Engineer: The target is an XRE family transcriptional regulator from Mycobacteroides. Its site combines helical surfaces with neighboring loops, and the binder is a nanobody.

Target sequence: MQSSPVIDLPDELRWIPQAVENAMYRNGIESRNVLIQRSGLTKRAVYGSFDEQWSGVATGPVLARVAALLRVRMSDLVVEPASQVLRRPARRQVRA

Starting nanobody: EVQLVESGGGLVQAGGSLRLSCVASGITSNLVWMAWYRQPPGNERDWVATIVEDRLFYADSVKGRFTVSRDNAKNTLYLQMNSLEPEDTATYYCWDGFRRIWGQGTLVTVSS

Predicted starting complex, target first:
Amino acid sequence: MQSSPVIDLPDELRWIPQAVENAMYRNGIESRNVLIQRSGLTKRAVYGSFDEQWSGVATGPVLARVAALLRVRMSDLVVEPASQVLRRPARRQVRA
Amino acid sequence: EVQLVESGGGLVQAGGSLRLSCVASGITSNLVWMAWYRQPPGNERDWVATIVEDRLFYADSVKGRFTVSRDNAKNTLYLQMNSLEPEDTATYYCWDGFRRIWGQGTLVTVSS
Repeated sequence: MQSSPVIDLPDELRWIPQAVENAMYRNGIESRNVLIQRSGLTKRAVYGSFDEQWSGVATGPVLARVAALLRVRMSDLVVEPASQVLRRPARRQVRA
Repeated sequence: EVQLVESGGGLVQAGGSLRLSCVASGITSNLVWMAWYRQPPGNERDWVATIVEDRLFYADSVKGRFTVSRDNAKNTLYLQMNSLEPEDTATYYCWDGFRRIWGQGTLVTVSS
């Protein structure tokens, strides 16, 4: 028996490297080490979330603190999980 | 077995234009996070442009000259390159950020 059709659902919350770097630049933060220092996160917490290219998997606590420090919305720093779901061409009725 | 195949590279004179394509096959979800990188001869791979959802990001060296776009109906990523300079000479690679896979690359040579 085949299971129901499965939409591949994302199970990771991924940082957008260029978005993080742009937000850091706007806040005068020149490096990952400065970001860590100013955020109050431990190296252990950051290594679980960031790689050197800022393309790692975000966790809720790290994302919340980094977004607050950089004064941006959390959604500005990560790829939305829903956007990864396959989209069918929309057939919308036109309203008068 | 997801594969990315680049095409459209070639020899072009400085000031010219070229459009690269990257066709994705074997995918089961949208092309949400795609990027172009390039590797100049004898150098490391450098980031060029990224499209994530509706957001676009460009390296400073190509801003205003290059445009990344995507056609999800064709599972294709594009890089429009205008005002090409000899410094743009490189092998250009397509990259899928979620799947962390690379294409084989397409060579662009810009002559002076």

How do they meet?

Analyst: All structures and binding effects here are computed, not measured. Numbering is sequential along each chain, without an antibody scheme. The nanobody's three binding loops, CDR1 to CDR3, cover target residues from Arg14 to Ala19 and several between Asp76 and Arg87. Its framework Trp47 rests on target Gln18.

Engineer: What does S29R/R100G do?

Analyst: Ser29 in CDR1 grazes target Gln84, while Arg100 in CDR3 sits near the target's similarly charged Arg14. Predicted affinity increases greatly, making this the best design so far. Arg29 forms a salt bridge with target Asp8, lies against Pro10 and hydrogen-bonds to the Leu9 backbone. Binder Thr28 and Asn30 also gain contacts, while Gly100 has no stable partner. Both added attraction and relieved repulsion may contribute.

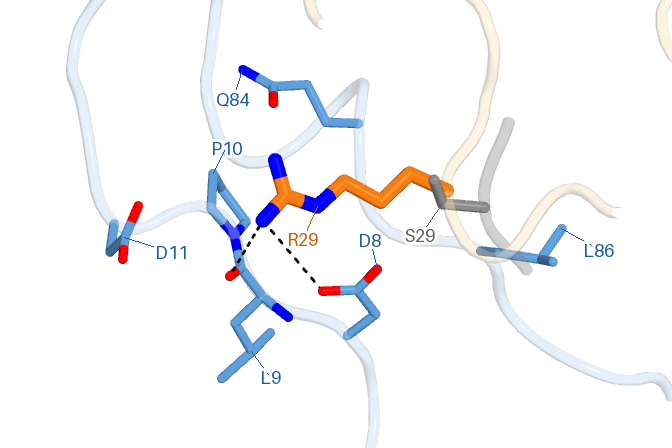
S29R near Asp8, Leu9 and Pro10, with the old side chain gray, the new orange and target residues blue. Throughout, dashed lines are the polar contacts of just the one model drawn; the description keeps to bonds found in a majority of the models.

Engineer: Building on that, F57E/R99T?

Analyst: Phe57 in CDR2 covers target Ile16, Gln18 and Ala19, and Arg99 in CDR3 pairs with target Asp8. Computed binding goes down sharply, and no reliable pose emerges. Burying a charge, losing a salt bridge or both could be responsible.

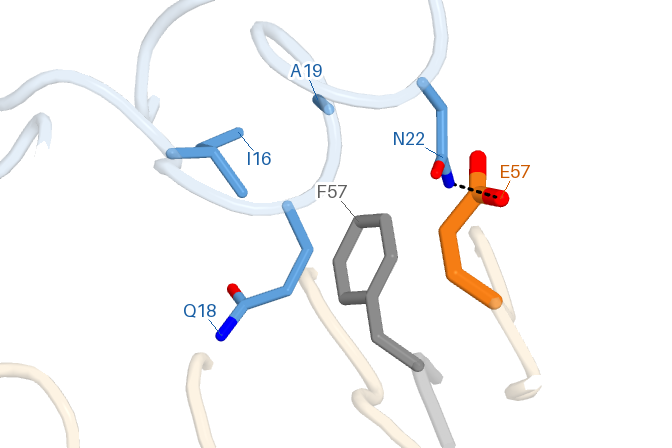
F57E beside target Ile16, Gln18 and Ala19.

Engineer: And V52S, in CDR2?

Analyst: Val52 nestles against target Ile16 and Val79. Predicted affinity decreases greatly. Serine keeps no lasting contact and the pose shifts, suggesting that this hydrophobic patch needs a nonpolar partner.

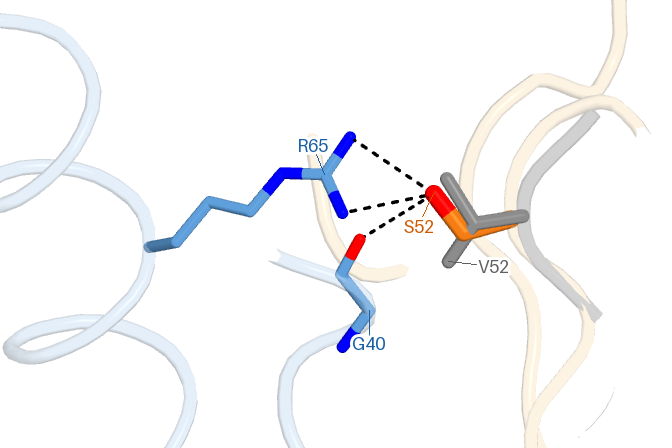
V52S with target Gly40 and Arg65, the old binder overlaid on the new pose.

Engineer: What about E53N, next door?

Analyst: Glu53 hydrogen-bonds to target Ser83 and the Glu80 backbone. Computed binding goes down. Asparagine keeps only the Ser83 bond, perhaps because it is too short to reach both.

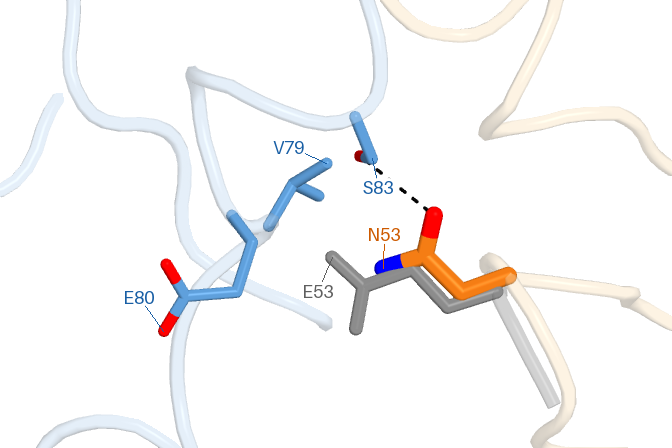
E53N beside target Glu80 and Ser83.

Engineer: How does T28E fare in CDR1?

Analyst: Thr28 touches target Asp8 and hydrogen-bonds to it. Predicted affinity is about unchanged, and threonine stays. Glu28 puts a negative charge near Asp8, so the contacts don't explain this tolerance.

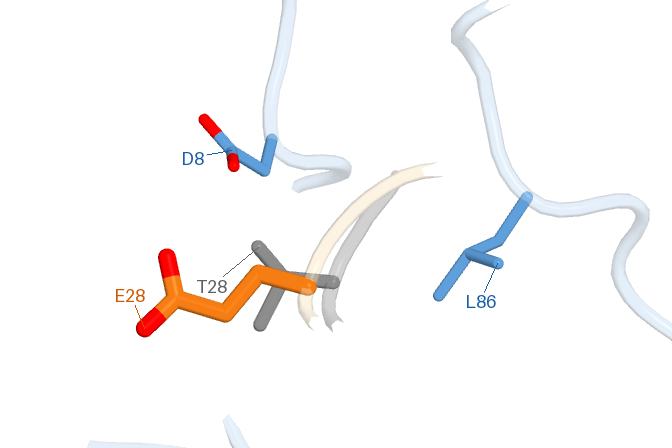
T28E beside target Asp8 and Leu86.

Engineer: What happens with R29G?

Analyst: Arg29 engages target Asp8, Leu9 and Pro10. In this variant, computed binding goes down. Glycine merely brushes target Leu86, and binder Asn30 loses hydrogen bonds to the target backbone. Arginine therefore seems to contribute in its own right, possibly also steadying its loop.

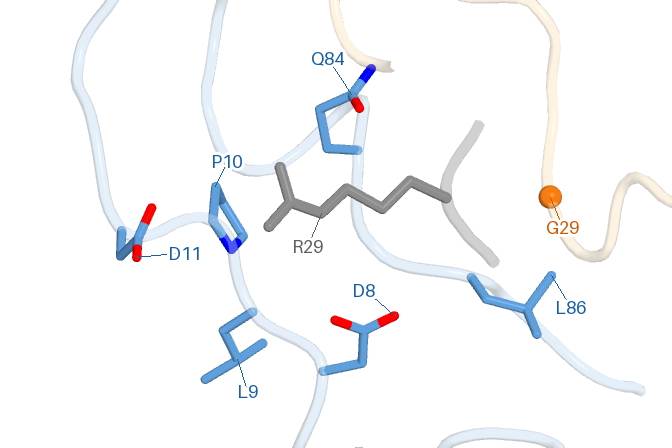
R29G near target Asp8, Pro10 and Leu86.

Engineer: And T28R/R29I, which moves the arginine one position?

Analyst: Thr28 and Arg29 both contact target Asp8. There is a large decrease in predicted affinity. Neither replacement finds a stable partner, and binder Asn30 loses bonds to target Gln84 and Val85. Placement of the charge probably matters, beyond its presence in the loop.

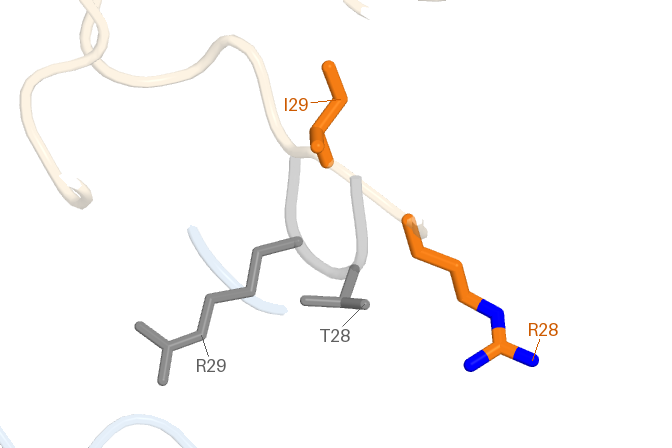
T28R/R29I, with the old binder overlaid on the new pose.

Engineer: What about W33F, in CDR1?

Analyst: Trp33 lies against target Arg14, Pro17 and Val79. Computed binding goes up, so W33F joins the best design so far. Phenylalanine keeps the same partners, and binder Arg29 now also touches target Gln84. The smaller ring may fit more comfortably, though the contacts alone don't settle why.

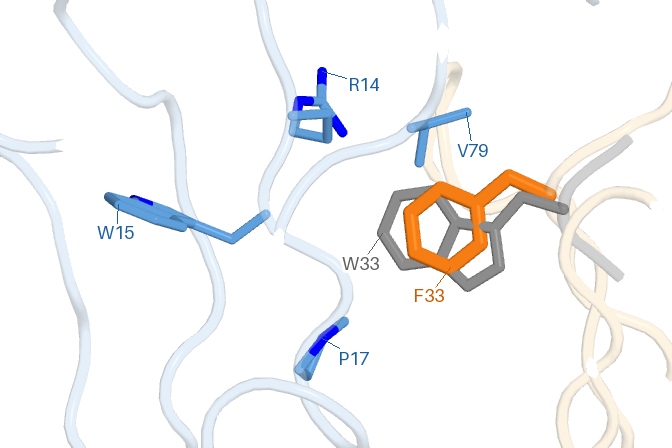
W33F among target Arg14, Pro17 and Val79.

Engineer: From there, R55K in CDR2?

Analyst: Arg55 leans on target Asp76 and hydrogen-bonds to its backbone. Predicted affinity holds roughly steady, and arginine stays. Lysine touches target Ile16 instead, while binder Thr50 gains packing against target Gln18, which may offset the loss.

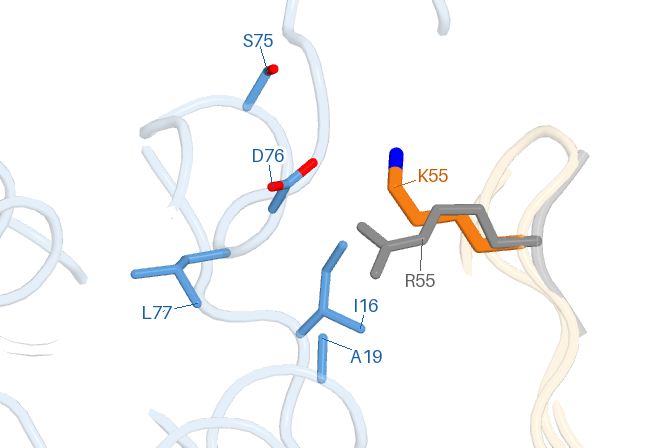
R55K near target Ile16 and Asp76.

Engineer: How about N30P/F98Y?

Analyst: Asn30 in CDR1 hydrogen-bonds to the target backbone from Ser83 to Val85. Phe98 in CDR3 contacts target Arg14, Val79 and Gln84. Computed binding goes down. Proline, lacking hydrogen-bond donors, keeps only packing. Tyrosine reaches target Pro10 and Glu12 but leaves Val79, and the backbones of binder residues 97 and 98 lose their bonds to target Arg14. Either mutation could carry the cost.

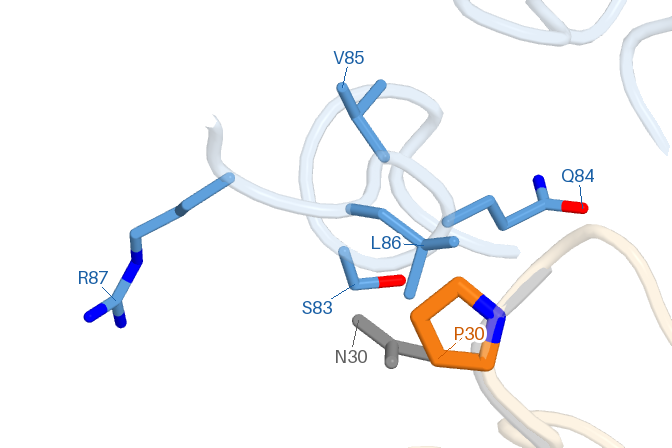
N30P beside target Ser83, Gln84, Val85 and Leu86.

Engineer: What does F57I do?

Analyst: Phe57 spans target Ile16, Gln18 and Ala19. Predicted affinity decreases steeply. Isoleucine retains the latter two but misses Ile16. Hydrophobicity alone seems insufficient here without the ring's reach and flat face.

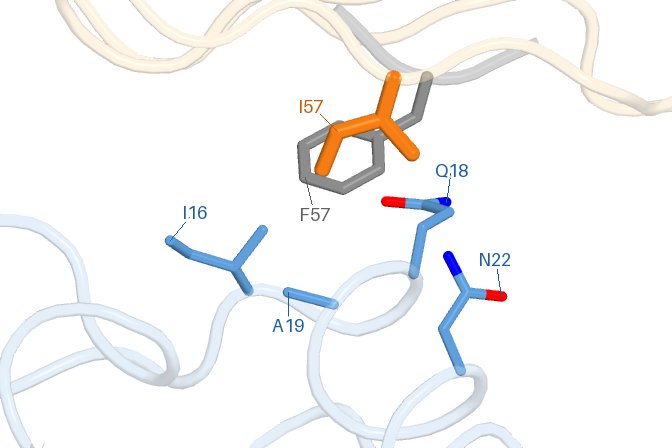
F57I beside target Ile16, Gln18 and Ala19.

Engineer: And E53S?

Analyst: Glu53 links target Ser83 and the Glu80 backbone. With serine, computed binding goes down. Only a glancing contact with Ser83 remains, consistent with a need for glutamate's length or charge.

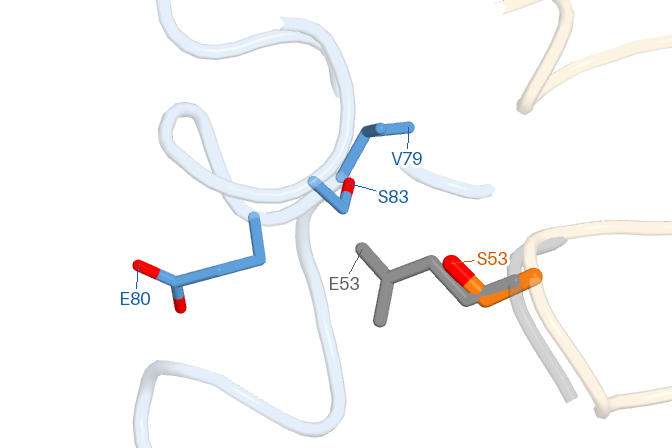
E53S beside target Glu80 and Ser83.

Engineer: What of R29L/F98L?

Analyst: Arg29 holds the target's Asp8 loop, and Phe98 meets target Arg14, Val79 and Gln84. Predicted affinity decreases greatly, and the binder cannot be placed with confidence. Leucine supplies neither a charge nor a ring, but the two effects can't be separated.

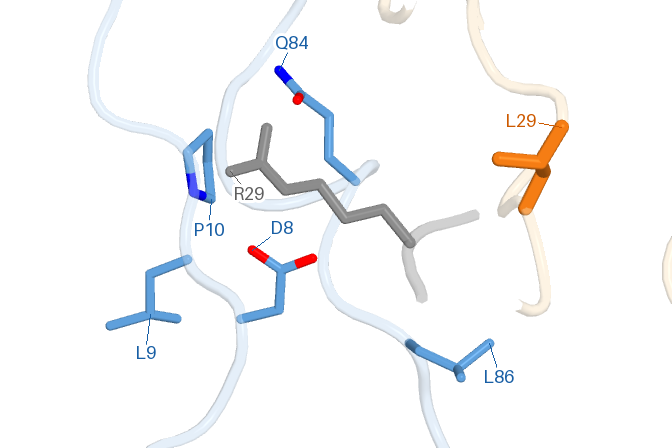
R29L near target Asp8 and Pro10, overlaid on the earlier pose.

Engineer: How does F33V/R55V fare?

Analyst: Phe33 contacts target Arg14, Pro17 and Val79, while Arg55 bonds to target Asp76. Computed binding goes down a long way, leaving the pose uncertain. The short valines may fail to reach those partners, though neither mutation is isolated.

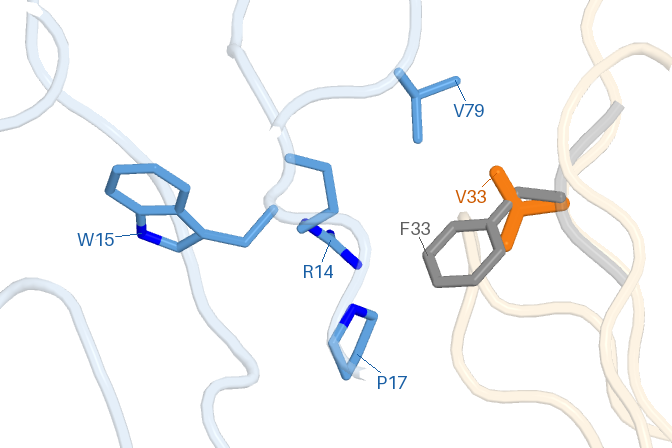
F33V near target Arg14, Pro17 and Val79, overlaid on the earlier pose.

Engineer: And F33D, putting an acid near target Arg14?

Analyst: Phe33 rests on that arginine and on target Pro17 and Val79. Predicted affinity decreases sharply. Aspartate makes no persistent contact, binder Val52 leaves target Val79, and binder Gly97 loses its bond to Arg14. This spot apparently needs a ring to cover its nonpolar surface, despite the nearby charge.

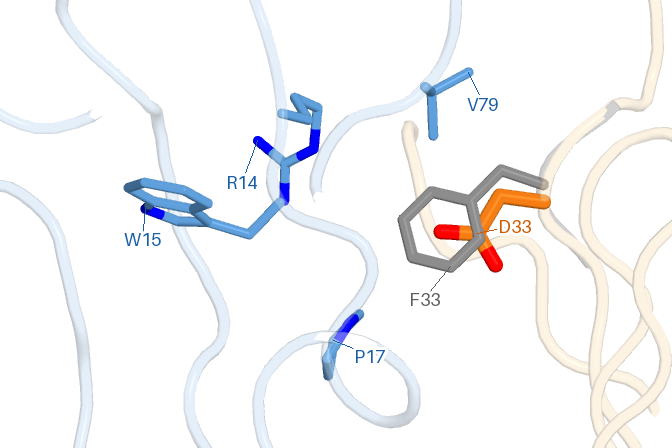
F33D near target Arg14, Pro17 and Val79.

Engineer: What happens with R29F/E53R?

Analyst: Arg29 pairs with target Asp8, and Glu53 bonds to target Glu80 and Ser83. Computed binding goes down greatly. Both replacements only skim the target, and binder Thr28 loses Asp8, although binder Phe98 gains target Pro10 and Pro81. That extra packing probably cannot replace two polar anchors.

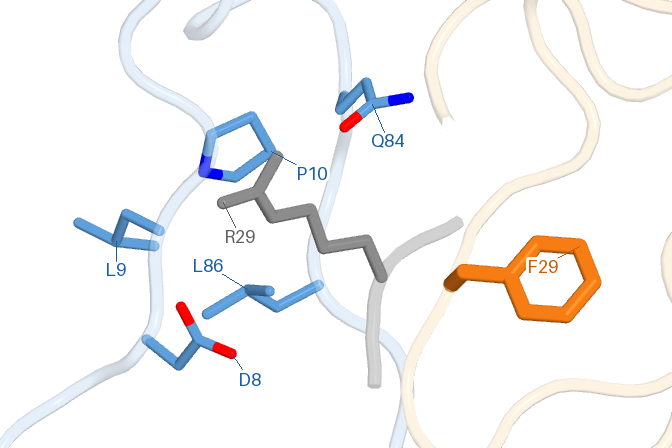
R29F near target Asp8, Pro10 and Gln84.

Engineer: What about E53N again, now alongside Phe33?

Analyst: Glu53 starts with the same bonds to target Glu80 and Ser83. Predicted affinity again decreases. Asparagine keeps just Ser83, and binder Gly97 loses its bond to target Arg14. The Glu80 backbone bond appears useful in both backgrounds.

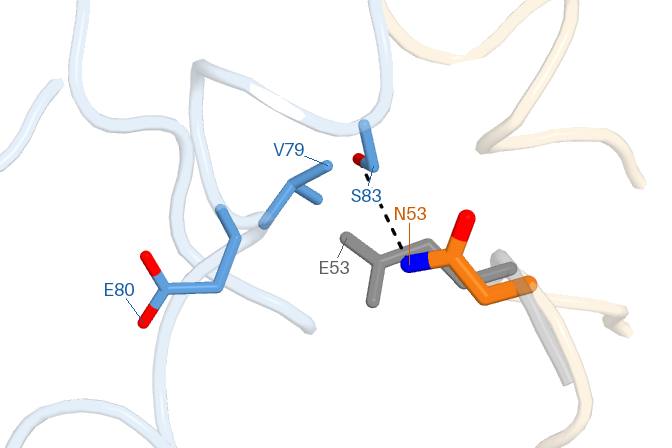
E53N beside target Val79, Glu80 and Ser83.

Engineer: And F33S/F98H?

Analyst: Both phenylalanines press against target Arg14 and Val79. Computed binding goes down steeply, with no dependable pose. Together, the more polar replacements probably dismantle a shared hydrophobic contact.

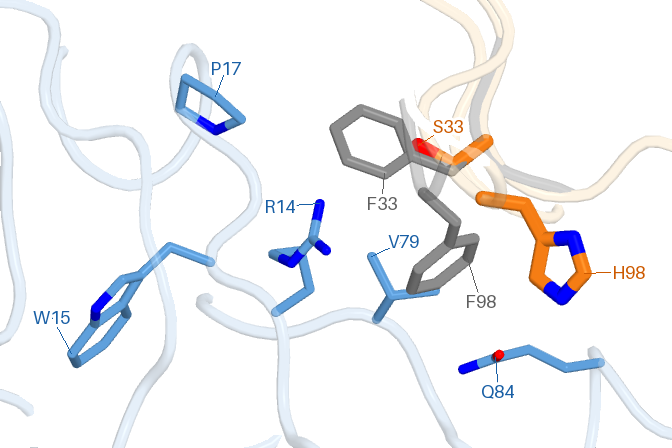
F33S/F98H near target Arg14, Pro17, Val79 and Gln84, overlaid on the earlier pose.

Engineer: Which design is best overall?

Analyst: The one carrying S29R/W33F/R100G. Its predicted affinity increases greatly over the start, and its modelled interface is moderately confident.

Final sequence: EVQLVESGGGLVQAGGSLRLSCVASGITRNLVFMAWYRQPPGNERDWVATIVEDRLFYADSVKGRFTVSRDNAKNTLYLQMNSLEPEDTATYYCWDGFRGIWGQGTLVTVSS

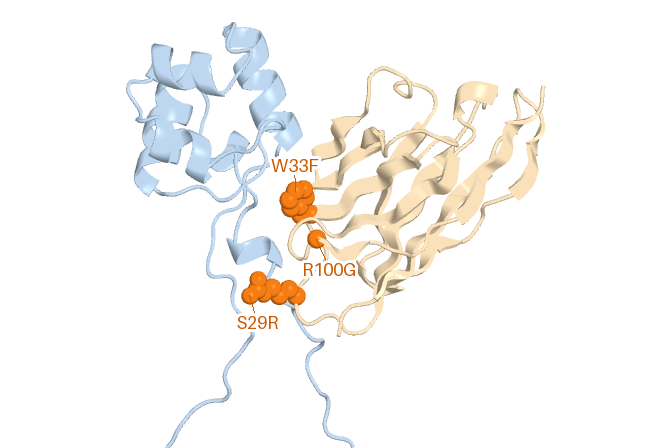
The final complex, with the target pale blue, the binder pale orange and the changed side chains as orange spheres.

Engineer: So what does this target want from a binder?

Analyst: The predictions favor a nonpolar center over target Ile16, Pro17, Val79 and the Arg14 side chain. That means valine at binder position 52 and phenylalanine at 33 and 57, with phenylalanine preferred even to tryptophan at 33. Binder Phe98 probably belongs too, though it never changes alone.

Around that center, they favor well-placed polar groups: binder Arg29 for target Asp8, binder Glu53 for target Ser83 and the Glu80 backbone, and plausibly binder Asn30 along the target backbone near Gln84. The binder tolerates T28E and R55K. The predictions argue against small polar or acidic residues in the center, replacing the ring at 57, shortening the anchors at 29 and 53 and, less certainly, placing positive charge near target Arg14.